Side-chain substitutions in a nanobody designed against a bacterial transcriptional repressor

The starting design is a 121-residue nanobody that sits against a mostly helical face of its target, a bacterial transcriptional repressor, and an adjoining loop. All structures and outcomes here are computed predictions, and none is a laboratory measurement.

Target sequence: MNRTHEAQWILDILTDRGQKITTPRQAMAQIIATRTGVFSPNEIIEDATGMDRVTVYRILDLFELLDIIHPVLTHHGEKHYEVHGTAHHHHIVCTGCEKTSCIDCTEKRKKAKGFTQLHHSVVFTGLCEHCSRI

Starting nanobody: QVQLVESGGGLVQAGGSLRLSCAASGYAKYLRVMGWFRQAPGKEREGVAAMDVRTDSTLYADSVKGRFTISRDKGKNTVYLQMDSLKPEDTATYYCAARYTSSSSAPYTHWGQGTQVTVSS

Residues are numbered sequentially along each chain, without an antibody numbering scheme. In the binder's CDR1, Y27 and Y30 lie against target T23, and Y30 extends to target P24, G50 and M51. Binder R32 forms a salt bridge with target D47 and, together with R54 of CDR2, hydrogen-bonds to the target backbone at the end of a helix. CDR3 covers the target from T23 to T34 and also reaches D47. Each mutant is made from the best design so far, called the parent.

1. After T101N and P107S, both in CDR3, the binder is predicted to hold the target far more loosely than the parent does. In the parent, T101 rests on target Q30 and I31 and hydrogen-bonds to target D47, while P107 touches target T4 and bonds through its backbone to target Q30. The mutant cannot be placed reliably. Asparagine lacks threonine's methyl group and serine lacks proline's rigidity, so either could be responsible.

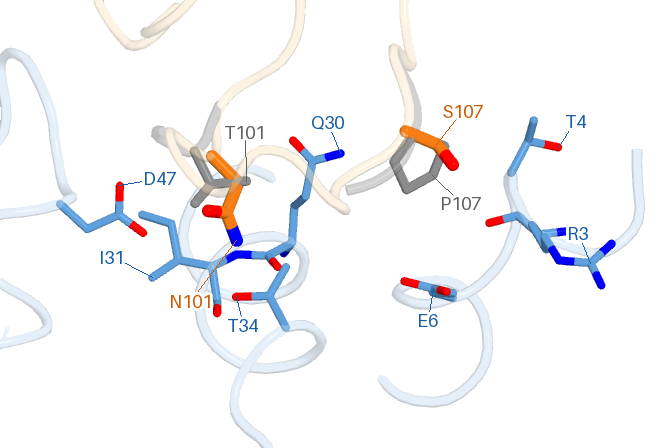
T101N and P107S laid onto the parent's pose near target T4, Q30, I31 and D47, with old side chains gray, new ones orange and target residues blue. The close-ups each come from a single predicted structure, whose polar contacts are dashed; the discussion ignores those that don't recur across predictions.

2. Against the parent, the CDR1 mutant Y30R loses heavily on predicted affinity. The tyrosine ring covers target T23, P24, G50 and M51, whereas the arginine mutant finds no dependable pose. A flexible, charged chain is probably a poor cover for this largely nonpolar patch.

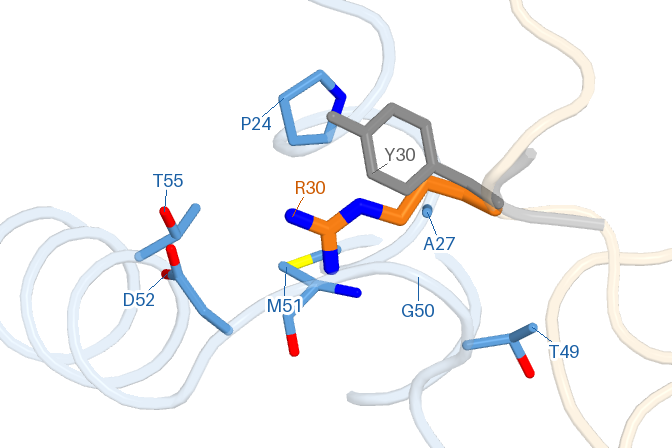
Y30R laid onto the parent's pose near target P24, G50 and M51.

3. The CDR3 mutant with T101G and A106K is expected to bind less tightly than the parent. G101 retains only a backbone hydrogen bond to target D47. K106 leaves alanine's place against target Q30 and forms a salt bridge with target D47, but lies near the like charge of target R35. The pose shifts, bringing new contacts with target Q26, A27 and T49, while binder R32 loses its salt bridge and its bonds to the target backbone. The new charge pair apparently fails to repay these losses.

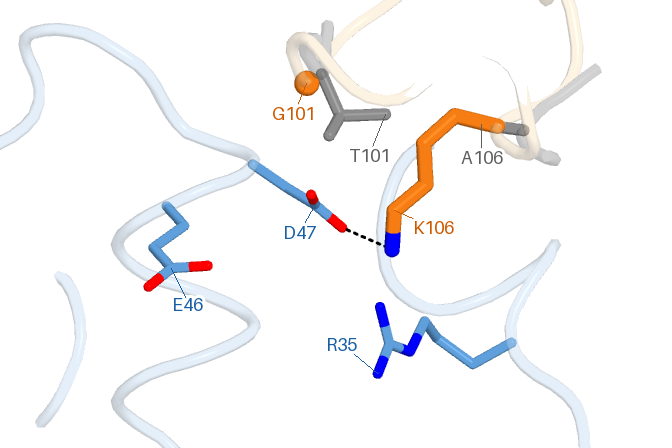
T101G and A106K near target R35, E46 and D47, with the parent laid onto the new pose.

4. After K29F in CDR1 and A106G in CDR3, the modelled hold on the target is far looser than the parent's. K29 only grazes target T49 and G50, and A106 rests on target Q30. No credible complex emerges for the mutant, and the added ring and the lost methyl group cannot be judged separately here.

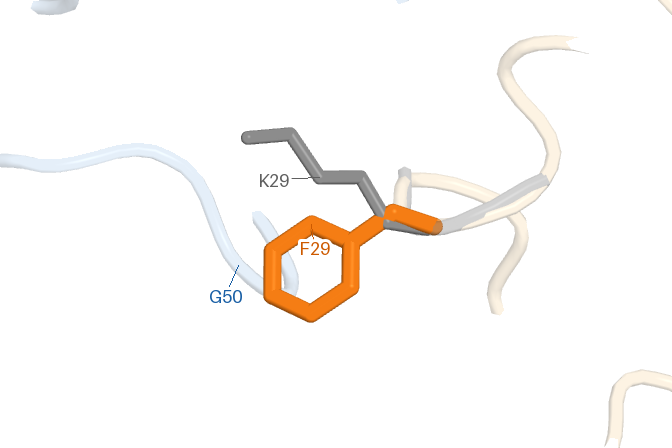
K29F beside target G50.

5. Against the parent, the CDR3 mutant S102G loses by a wide margin on computed affinity. S102 hydrogen-bonds to target D47 through both backbone and side chain, and with glycine the binder has no well-defined placement. Glycine could in principle keep the backbone bond, so the added flexibility may be what unsettles the loop.

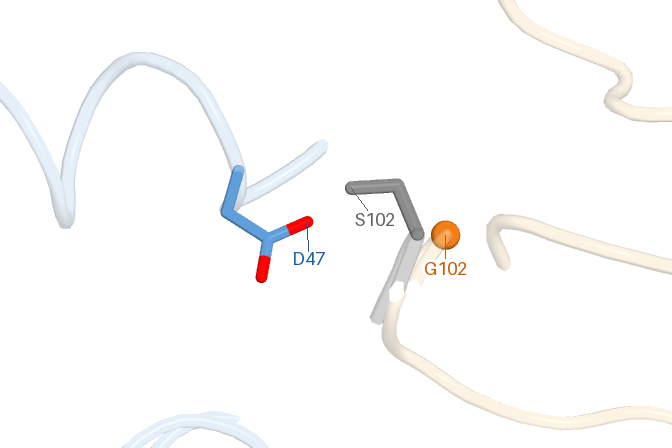
S102G beside target D47.

6. Taken alone, L31M in CDR1 may well weaken binding, as the mutant is predicted to fall plainly behind the parent. L31 merely brushes target T49, yet methionine leaves the pose uncertain. The contacts do not explain this result.

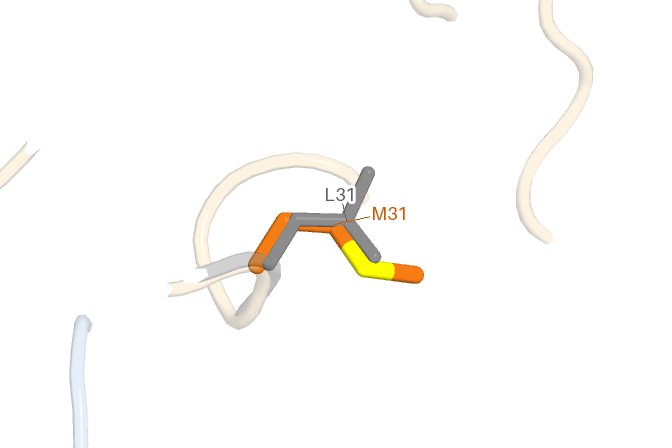
L31M, with no target residue close enough to be drawn.

7. After R32H in CDR1 and R54W in CDR2, the binder is expected to grip far more loosely than the parent. Between them, the arginines hydrogen-bond to the target backbone from I45 to A48, and R32 pairs with target D47. The mutant has no reliable pose. Exposed carbonyls at a helix end, with acidic side chains nearby, generally suit long, positive donors, and neither replacement is likely to fill that role.

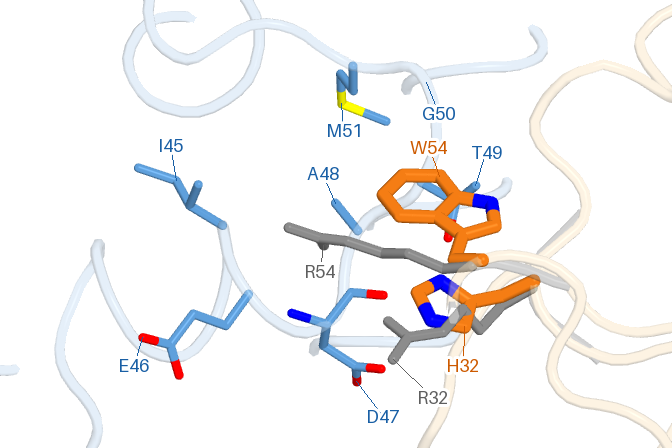
R32H and R54W laid onto the parent's pose near target I45, E46, D47 and A48.

8. Against the parent, the CDR3 mutant with Y100W and T101N loses badly on predicted affinity. Y100 lies along target T23, Q26, A27 and Q30, and T101 links target Q30 and I31 to D47. The mutant does not settle into a convincing complex. Tryptophan may be too bulky, but T101N, shared with mutant 1, is also suspect.

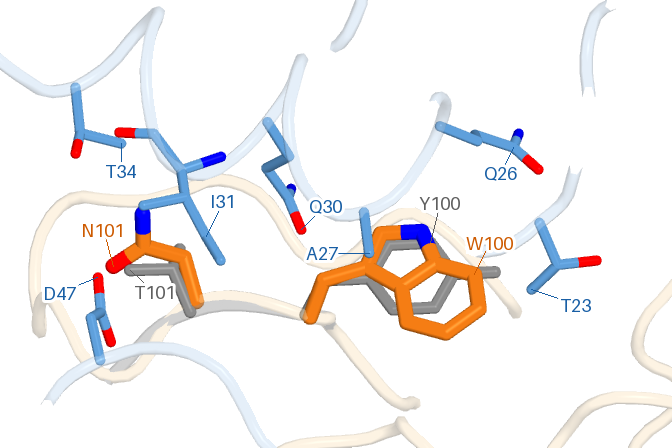
Y100W and T101N laid onto the parent's pose near target T23, Q26, A27, Q30, I31 and D47.

9. Taken alone, Y27E in CDR1 is predicted to make binding far tighter than the parent's. Tyrosine simply leans on target T23, whereas glutamate keeps that contact and adds a hydrogen bond. A carboxylate is a good acceptor for a threonine hydroxyl, which plausibly explains the gain. This mutant becomes the parent.

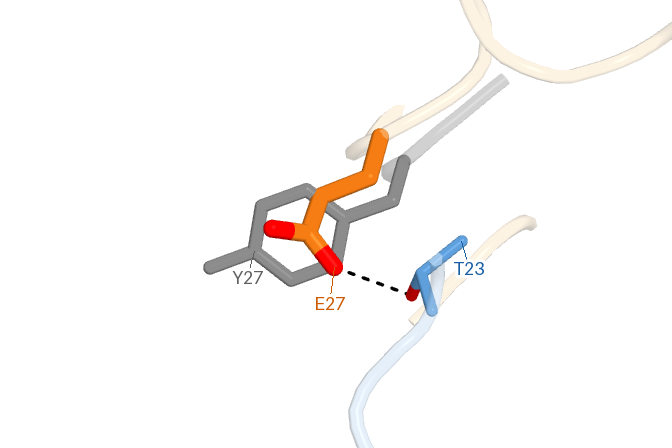
Y27E beside target T23.

10. After A106G in CDR3, the computed hold is far looser than the parent's. Alanine sits against target Q30, while glycine only skims target T34. Target D47 also loses its salt bridge with binder R32, its hydrogen bond with binder T101 and its bond to the backbone of binder S102. The small methyl group seems to steady a much larger network, and its removal may also account for mutant 4.

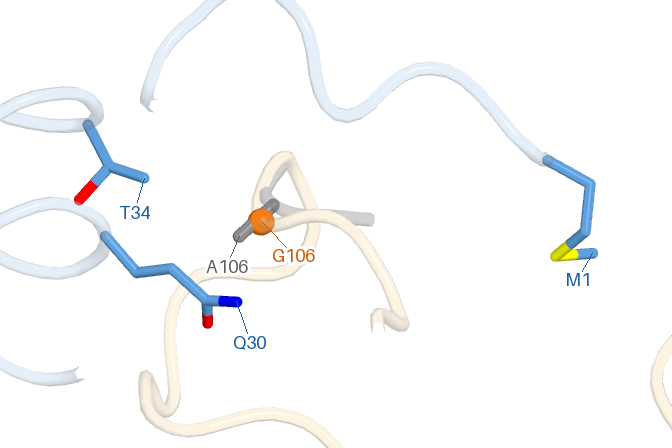
A106G near target Q30 and T34.

11. Against the parent, the mutant with K29Q in CDR1 and R54K in CDR2 wins on predicted affinity. Q29 grazes target T49 and G50 just as lysine does. K54 keeps the hydrogen bonds to the backbone of target I45, E46 and A48, but gives up the packing and salt bridge that R54 makes with target E46 in this parent. That salt bridge therefore appears dispensable, although the contacts do not reveal the source of the gain. Both substitutions are carried forward.

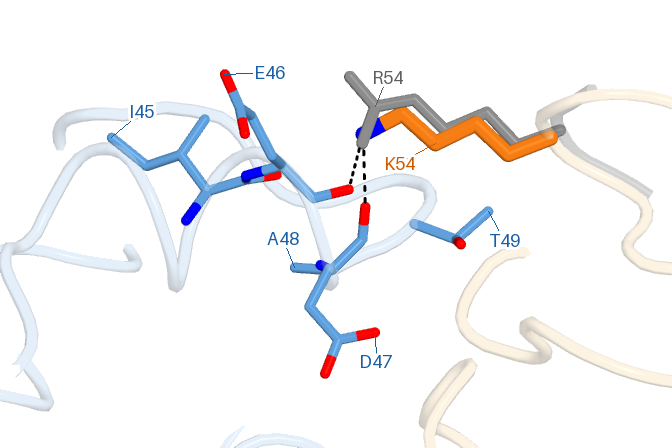
R54K beside target I45, E46, D47 and A48.

12. Taken together, Y30F in CDR1 and Y100S in CDR3 are expected to bind the target less tightly than the parent's residues do. F30 covers the same patch as tyrosine. S100 keeps the backbone bond to target Q30 and touches target A27, but no longer lies against target T23, Q26 or Q30, and binder A106 also slips off target Q30. Losing the ring at binder position 100 is the likelier cause, though it is not isolated.

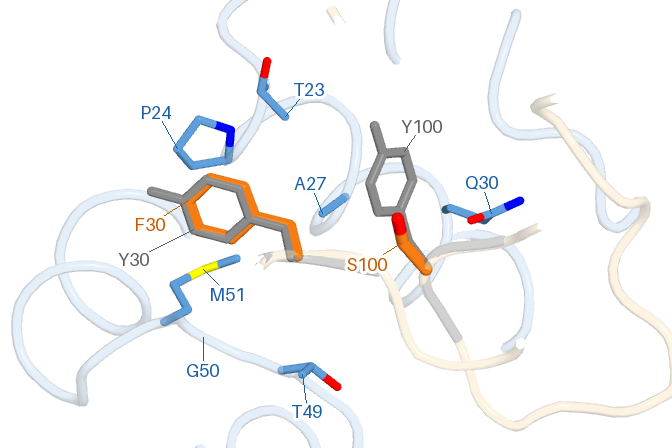
Y30F and Y100S near target T23, P24, A27, Q30, G50 and M51.

13. After P107Q in CDR3, the binder is predicted to hold on about as tightly as the parent does. Both residues hydrogen-bond to target Q30 through the backbone, which presumably leaves the side chain some freedom. The parent is retained.

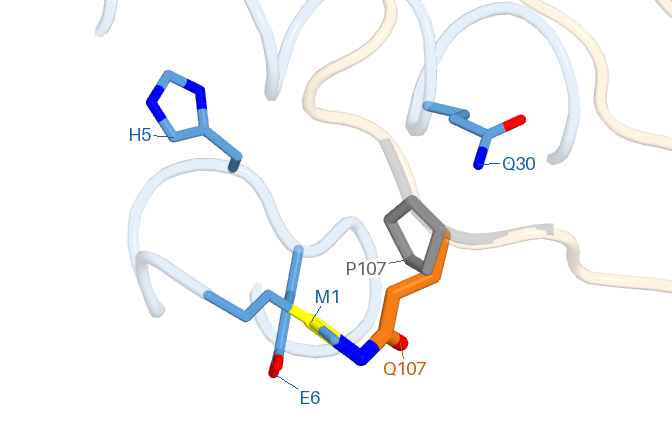
P107Q near target H5, E6 and Q30.

14. Against the parent, the CDR1 mutant with Q29K and Y30T loses greatly on modelled affinity. The restored lysine makes the same faint contacts as glutamine. T30 reaches only target T23, leaving target P24, G50 and M51 uncovered. This suggests, as mutant 2 does, that the patch favors a broad ring, although the reversal of K29Q may contribute.

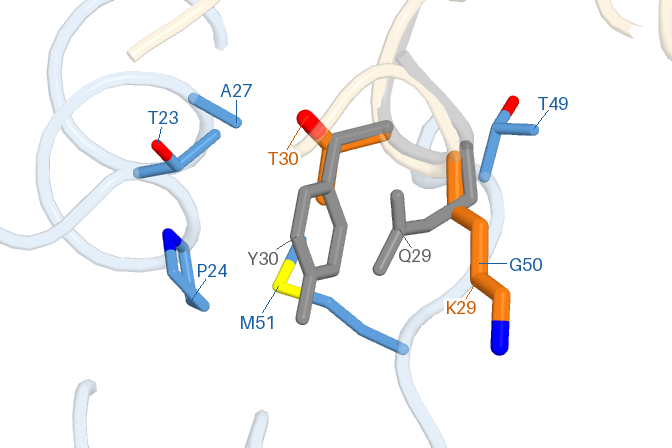
Q29K and Y30T near target T23, P24, T49, G50 and M51.

15. The CDR3 mutant with S102K and P107Q is predicted to bind more tightly than the parent. Q107 preserves the backbone bond to target Q30. K102 keeps the backbone bond to target D47 and trades serine's side-chain hydrogen bond for packing against that residue. Since P107Q alone is neutral in the same parent, the gain probably comes from S102K. Positive charge may suit this acidic region, though no new salt bridge appears. Both substitutions pass into the new parent.

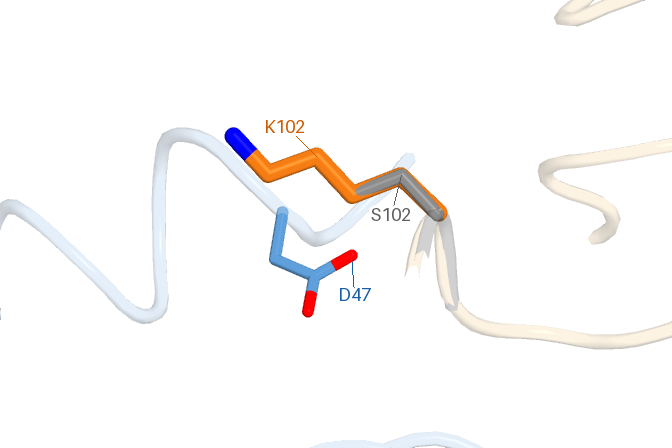
S102K beside target D47.

16. After L31P in CDR1 and R99A in CDR3, the expected hold is far looser than the parent's. L31 and R99 make only glancing contact with target T49 and Q30, respectively, yet the mutant has no trustworthy pose. Such slight contacts cannot explain the loss, and either residue may instead support the shape of its loop.

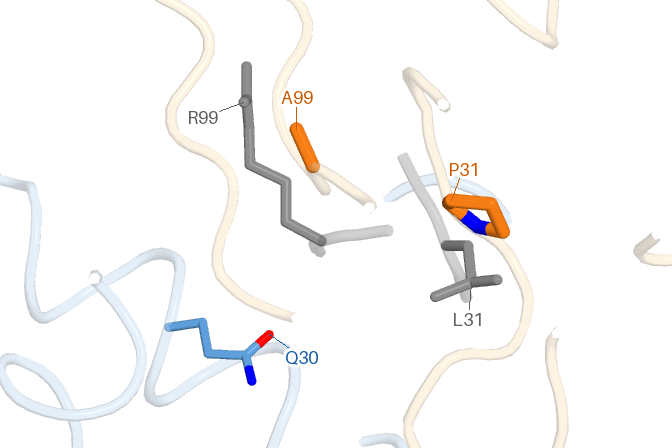
L31P and R99A near target Q30.

17. Against the parent, the mutant with Y30F in CDR1 and Y100L in CDR3 loses heavily on predicted affinity. F30 again keeps tyrosine's contacts. L100 retains the backbone bond to target Q30 and rests on target Q26 and A27, but loses the packing against target T23 and Q30. Hydrophobicity alone seems not to replace the ring's reach, although Y30F, present in mutant 12 as well, may share the blame.

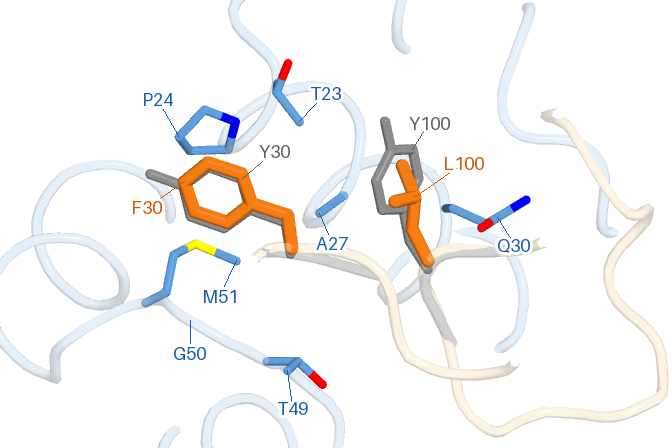
Y30F and Y100L near target T23, P24, A27, Q30, G50 and M51.

The best design overall is mutant 15, which carries Y27E, K29Q, R54K, S102K and P107Q. Its interface is modelled with confidence, and it is predicted to bind far more tightly than the starting design.

Final nanobody: QVQLVESGGGLVQAGGSLRLSCAASGEAQYLRVMGWFRQAPGKEREGVAAMDVKTDSTLYADSVKGRFTISRDKGKNTVYLQMDSLKPEDTATYYCAARYTKSSSAQYTHWGQGTQVTVSS

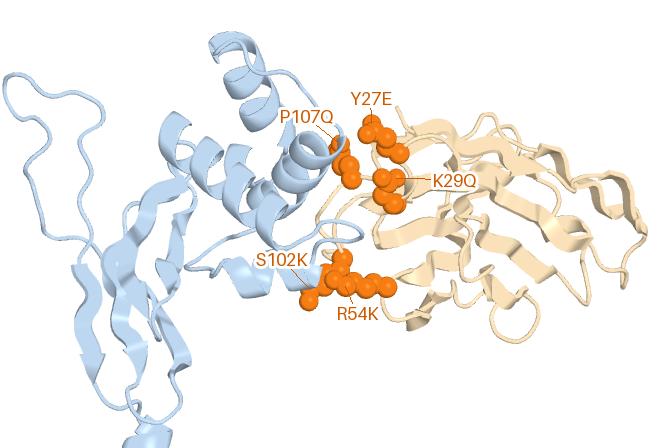
The whole final complex, with the target pale blue, the binder pale orange and the side chains that differ from the start as orange spheres.

For this target, the predictions favor tyrosines at binder positions 30 and 100, the first covering target T23, P24, G50 and M51 and the second lying along the helix from target T23 to Q30. At binder position 27 they favor glutamate, which can accept a hydrogen bond from target T23. The acidic helix end, from target I45 to A48, is best met by the binder's long, positive R32, K54 and K102, with T101 hydrogen-bonding to target D47. Against target Q30, the binder's small A106 appears important, while position 107 accepts either proline or glutamine.

The predictions argue against glycine at binder positions 102 and 106, and against giving up the rings at 30 and 100. They also counsel caution in replacing binder T101, or L31 despite its slight contact. A new salt bridge is no assurance of progress if the binder must shift and abandon its existing bonds around target D47.